Trying replacements in a minibinder against a Micrococcales toxin

The target is the cytotoxic translational repressor of a toxin-antitoxin stability system from Micrococcales.

Target sequence: MSLPFRWIPAFKDDLKALPKDVQKAAIEMLFSLARGEASGAPLYDHPAIGDLSDCRKVYLDPDPEHATRPRYRLVYRERHGGLHGMMVEAIAAGERYDMDAYVRAAANLGRTAT

Starting binder: MKKKWKIVDIIFSFEKKDGTRKYYVILFFKKENEEKESELKARRIKAVTLEEAVKIALKFAEEELEEQ

Structure prediction before any mutation:
């Protein structure tokens, strides 16, 4: 069936920093991920950023002219939420360039390169 | 009306009923008193469409910054 989803508190700050149409697209993507109608690619331990090996990413862009080169990424994970069972958990969102979303994700999780 | 209920968590869920999806938002509230933890409540908001659920999520993100 579909999974529930939530977001960590720091994700809200990332979301608010994005254009409003991108905020909507990110939330719609979270619903699609939770429904199993979309899936992202796994991330890895990044030497310059931090360990994101339990996370996945998707690209997103609400503008059809950017559909083949989306400007944004959403970082999420699927994890056991205790009494809630398996959940989709939104971690970070940011621009595709300069590893912005991954840097945000590592910071939001309290993980940095060591 | 400045009631001091603060949202401490939010969960989005859905169920399939009669061939359609129904979307829900579950809000977890804590009343801000001297005892910070005392009055925890949960409220389930029914959203009938994806578009409605998305609007609730966006409004909620904005409200949480204002109500902290």
């Amino acid at each position: 069936m579909s999974l529930p989803f939530r977001w960590i508190p720091a994700f809200k700050d990332d979301l608010k920093a994005l254009p409003k149409d991108v905020q909507k697209a990110a939330i719609e993507m979270l619903f699609s991920l939770a429904r199993g109608e979309a899936s992202g690619a796994p991330l890895y331990d990044h030497p310059a950023i931090g360990d994101l090996s339990d996370c996945r990413k998707v690209y997103l862009d609400p503008d059809p002219e950017h559909a083949t080169r989306p400007r944004y990424r959403l970082v999420y994970r699927e994890r056991h939420g205790g009494l809630h069972g398996m959940m989709v958990e939104a971690i970070a969102a940011g621009e595709r360039y300069d590893m912005d979303a991954y840097v945000r994700a590592a910071a939001n999780l309290g993980r940095t390169a060591t | 009306m400045k009631k001091k209920w603060k949202i401490v968590d939010i969960i989005f869920s859905f169920e399939k009923k009669d061939g359609t999806r129904k979307y829900y938002v579950i809000l977890f509230f804590k009343k801000e008193n001297e005892e910070k933890e005392s009055e925890l409540k949960a409220r389930r908001i029914k959203a009938v469409t994806l578009e409605e659920a998305v609007k609730i999520a966006l409004k909620f993100a904005e409200e949480e910054l204002e109500e902290q």

All structures and binding outcomes here are predictions from modeled interfaces, not measurements.

Q: Binder Ala57 rests against target Trp7 and Ile27, and Leu58 against target Gln23, Lys24 and Ile27. What do A57I and L58E do?

A: Computed binding goes down relative to the parent (the best design so far), which is kept. No reliable pose emerges. Isoleucine may crowd the site, or glutamate may sit poorly beside nonpolar Ile27.

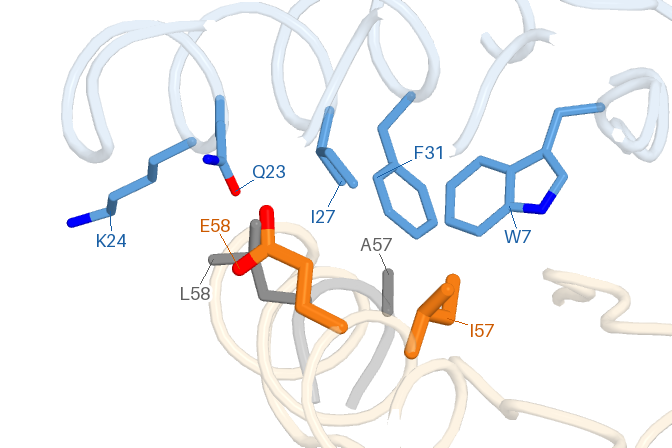
A57I and L58E overlaid on the parent's pose near target Trp7, Lys24 and Ile27, with old side chains gray, new ones orange and target residues blue. These views use one predicted model apiece and draw its polar contacts as dashes; the discussion ignores those that don't recur across predictions.

Q: Binder Asp9 forms a salt bridge with target Arg6, while Leu65 has no lasting contact. How does D9E with L65D fare?

A: The mutant is expected to be a weaker binder, and its placement is uncertain. Glutamate keeps the charge, but its extra length may misalign the bridge.

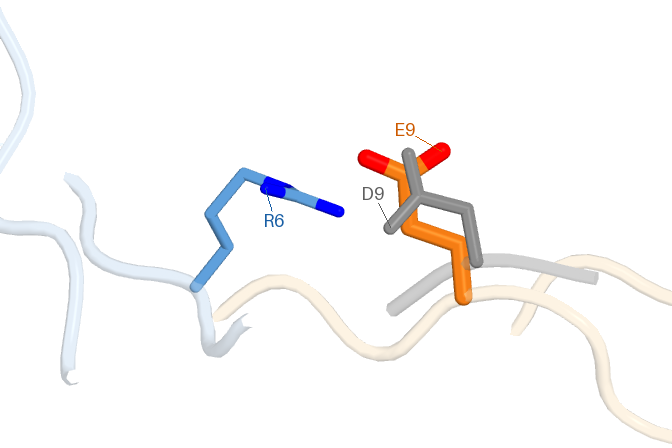
D9E overlaid on the parent's pose beside target Arg6.

Q: What about E15D and L50K, when binder Glu15 has no steady partner and Leu50 leans on target Phe31?

A: They are expected to reduce affinity. No dependable pose is found, perhaps because a charged lysine suits the aromatic ring less than leucine does.

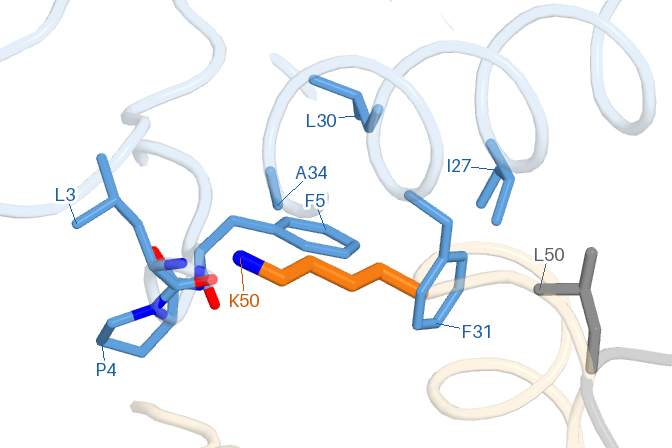
L50K overlaid on the parent's pose near target Phe5 and Phe31.

Q: What if A57Y enlarges the binder residue facing target Trp7 and Ile27, while L65W changes one without a steady contact?

A: This mutant is inferior by the score and has no trustworthy pose. Tyrosine may be too large for the space alanine fills.

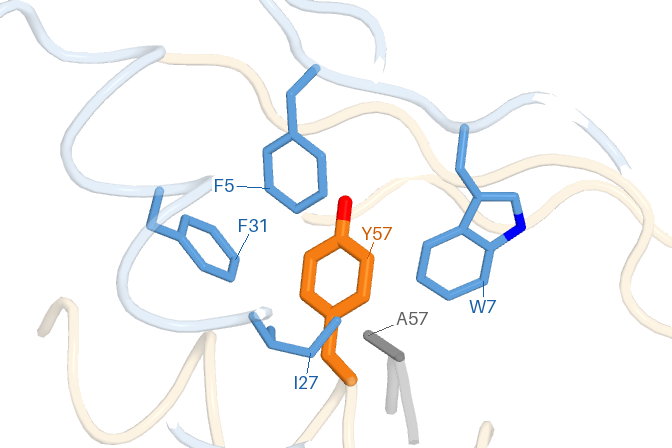
A57Y with target Trp7, Ile27 and Phe31.

Q: Binder Leu50 and Val54 both meet target Phe31, and Val54 also reaches Ile27 and Glu28. What follows from L50V and V54H?

A: Computed binding goes down, with the pose unresolved. Shortening one side chain and making the other more polar may spoil the hydrophobic cover over Phe31.

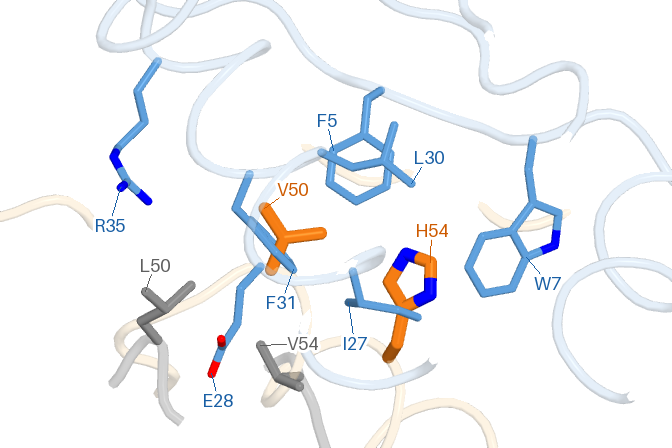
L50V and V54H overlaid on the parent's pose near target Ile27, Glu28 and Phe31.

Q: Binder Ser13 lies against target Pro4. What happens when S13A is paired with L65F, where the binder has no regular contact?

A: A weaker binder is expected, without a reliable pose. The known contacts do not explain why.

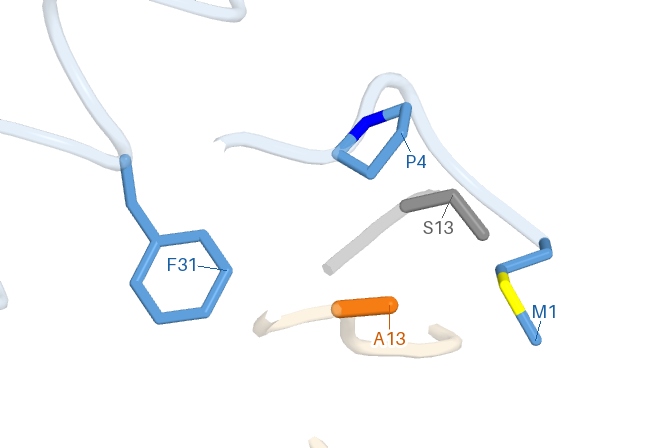
S13A with target Met1, Pro4 and Phe31.

Q: Binder Ala61 only grazes target Trp7, Lys12 and Lys16, and Glu64 forms a salt bridge with Lys12. How do A61I and E64N compare?

A: Computed binding goes up, and this mutant becomes the parent. Ile61 nestles against target Trp7, Lys12, Leu15 and Ile27, while Asn64 just brushes Lys12. Filling this largely nonpolar hollow probably outweighs losing the salt bridge.

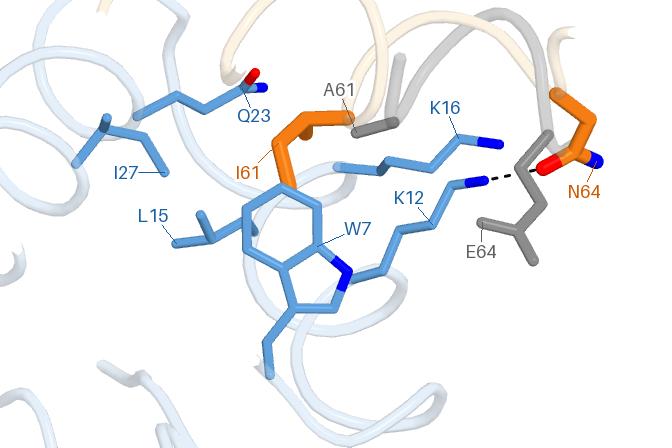
A61I and E64N with target Trp7, Lys12, Leu15 and Ile27.

Q: Binder Lys31 has no stable contact, while Phe60 touches target Trp7 and hydrogen-bonds to Lys12 through its backbone. What do K31R and F60L bring?

A: They are expected to enhance affinity greatly, and both are carried forward. Leu60 keeps the same partners and Arg31 gains none, so the contacts leave the gain unexplained.

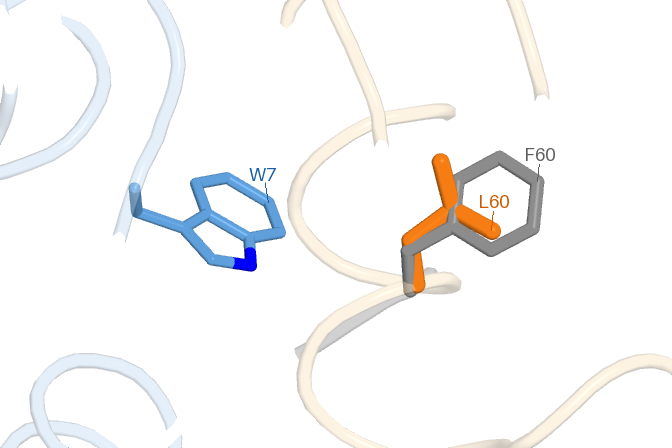
F60L beside target Trp7.

Q: Binder Ala57 touches target Trp7 and Ile27, and Glu62 pairs with the charge of target Lys20. What is the effect of A57V and E62N?

A: Computed binding goes down sharply, so the parent stays. Val57 adds target Phe31 and Asn62 hydrogen-bonds to Gln23. Binder Ile61 contacts Ile27 but loses Lys12, while Leu58 loses Ile27 and Leu60 loses Trp7. As with the other larger residues at 57, crowding is plausible.

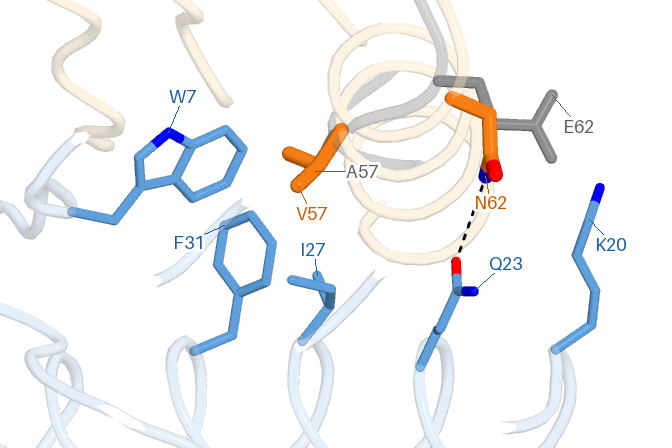
A57V and E62N with target Trp7, Lys20, Gln23, Ile27 and Phe31.

Q: Binder Phe14 lies on target Ala34 and Arg35. What if F14I accompanies E62N, which again removes the salt bridge to target Lys20?

A: The mutant is superior by the score and becomes the parent. Ile14 meets target Ser2, Phe31 and Ala34, and Asn62 hydrogen-bonds to Lys20 and Gln23, though binder Leu58 loses Ile27. Either replacement could help, and Asn62's presence here suggests that Val57 caused the previous drop.

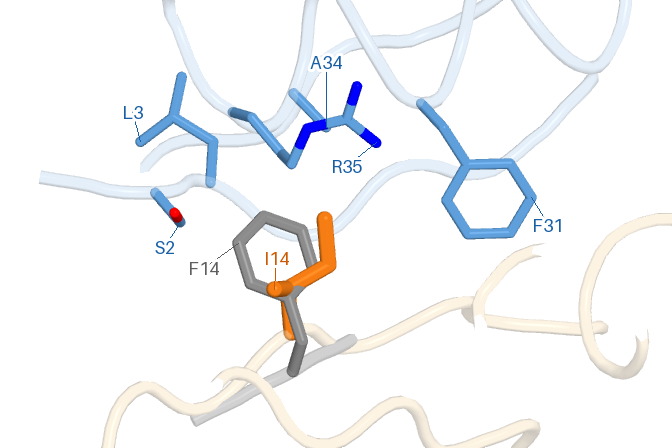
F14I with target Ser2, Phe31, Ala34 and Arg35.

Q: Binder Phe12 shares a backbone hydrogen bond with target Phe5 and sits among Phe5, Trp7 and Phe31, the last also touched by binder Leu50. How do F12V and L50F fare?

A: A much weaker binder is expected, with no dependable pose. Valine may leave a gap in the aromatic cluster, and phenylalanine may fit poorly at 50.

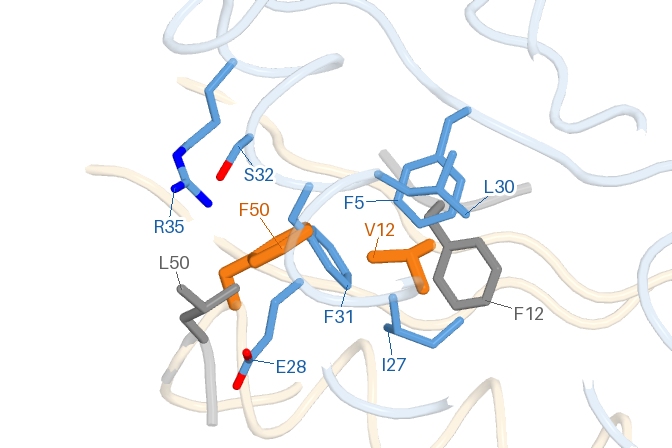
F12V and L50F overlaid on the parent's pose near target Phe5 and Phe31.

Q: Binder Tyr23 touches target Phe31, and Ile61 touches target Trp7, Lys12 and Leu15. What comes of Y23W with I61A?

A: The pair is expected to reduce affinity greatly. Trp23 still meets Phe31, but Ala61 retains only Trp7. Binder Ile14 also loses target Ala34, and Arg21 stops resting on target Arg35. Emptying the hollow at 61 probably contributes.

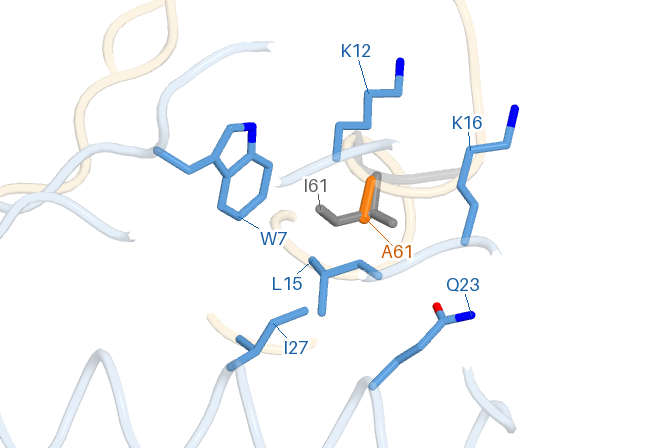
I61A with target Trp7, Lys12 and Leu15.

Q: Binder Phe28 only skims target His84. What if F28V comes with I61F, at the site facing target Trp7, Lys12 and Leu15?

A: The result is inferior by the score. Val28 has no steady contact, while Phe61 adds target Lys16 and Gln23. Binder Ala57 trades Trp7 and Ile27 for Phe31, and Val54 loses Ile27 as Leu58 regains it. The ring may displace the helix.

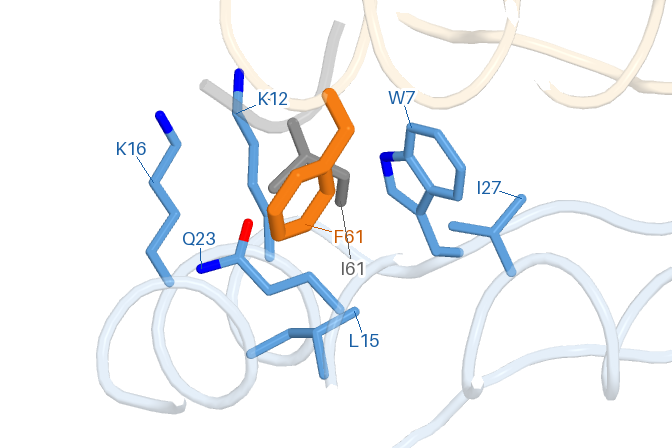
I61F with target Trp7, Lys12, Leu15, Lys16 and Gln23.

Q: Binder Ile11 rests on target His84 and Met87, and Tyr23 on target Phe31. What do I11T and Y23N do?

A: Computed binding goes down steeply, and no reliable pose is found. Both replacements trade hydrophobic surface for polar groups, which likely suit these partners poorly.

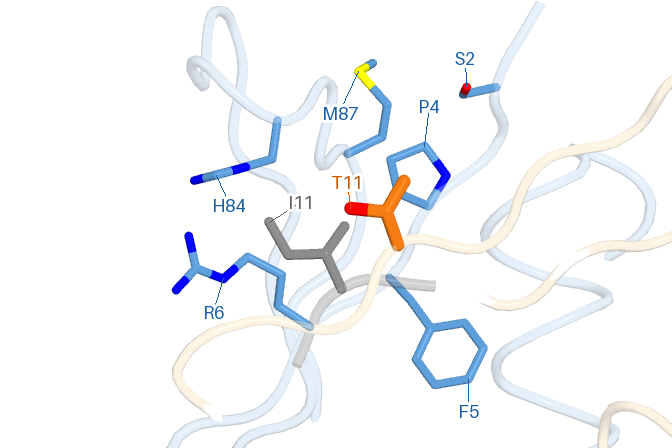
I11T with target His84 and Met87.

Q: Binder Leu58 contacts target Gln23 and Lys24, and Ile61 contacts target Trp7, Lys12 and Leu15. How does L58F with I61F compare?

A: It is expected to be a weaker binder. Both rings reach target Ile27, and Phe61 adds Lys16 and Gln23. Binder Ala57 gains Phe31 but loses Trp7, Val54 loses Ile27, and Phe12 loses Phe31. Again, bulk seems to disturb neighboring contacts.

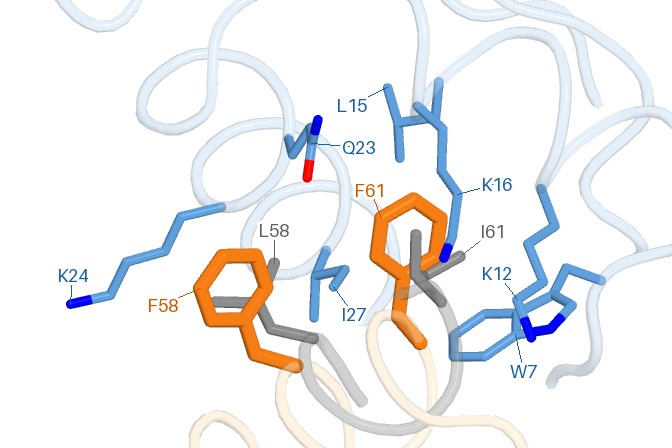
L58F and I61F with target Trp7, Gln23, Lys24 and Ile27.

Q: Binder Tyr23 leans on target Phe31, and Asn64 lightly touches target Lys12. What happens with Y23Q and N64D?

A: The mutant is far inferior by the score, its placement uncertain. Aspartate could attract Lys12, but glutamine may be a poor substitute for tyrosine against Phe31.

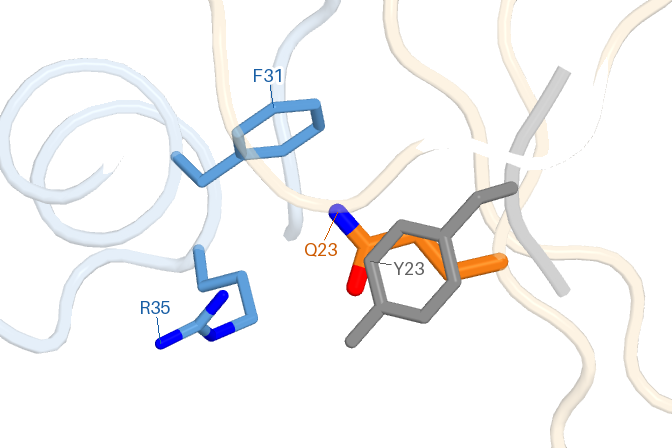
Y23Q overlaid on the parent's pose near target Phe31 and Arg35.

Q: Binder Phe12 sits among target Phe5, Trp7 and Phe31, with Tyr23 also on Phe31. What about F12Y and Y23L?

A: Computed binding goes down greatly, with no trustworthy pose. The added hydroxyl may be unwelcome among nonpolar rings, and leucine may not reproduce the fit of Tyr23.

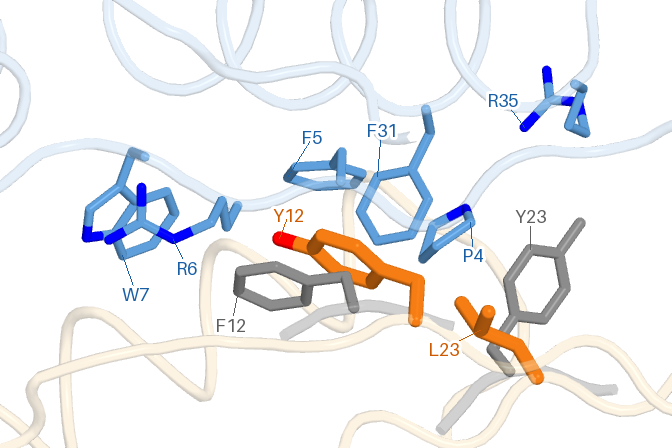
F12Y and Y23L overlaid on the parent's pose near target Phe5, Trp7 and Phe31.

The best design carries F14I, K31R, F60L, A61I, E62N and E64N. It has a confidently modeled interface and is expected to be a much stronger binder than the start.

Final binder: MKKKWKIVDIIFSIEKKDGTRKYYVILFFKRENEEKESELKARRIKAVTLEEAVKIALKLINENLEEQ

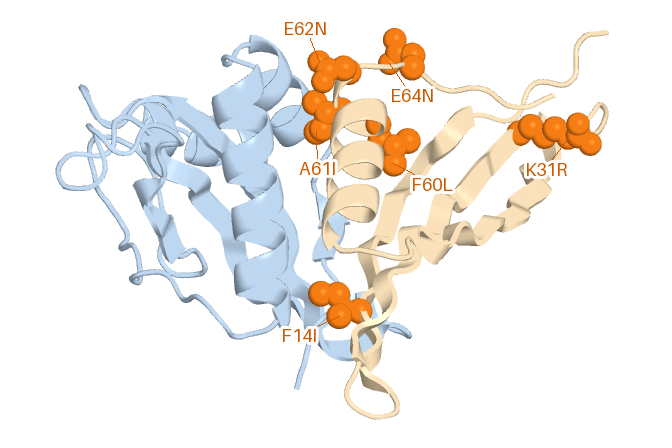
The final complex, with the target pale blue, the binder pale orange and changed side chains as orange spheres.

The predictions favor a close hydrophobic fit around target Phe5, Trp7, Ile27 and Phe31. On the binder's strands, that means Phe12 with its backbone hydrogen bond, Tyr23 against Phe31, and aliphatic residues at 10, 11 and 14. Along its helix, they favor small Ala53 and Ala57 among medium-sized Leu50, Val54, Leu58, Leu60 and Ile61. At the polar rim, binder Asp9 pairs with target Arg6, Arg21 with target Glu37, and Asn62 with target Lys20 and Gln23.

Because replacements came in pairs, each preference is an inference. The predictions argue against enlarging binder position 57, using alanine or phenylalanine at 61, replacing Phe12 or Tyr23, and putting polar or charged groups at 11, 50, 54 or 58.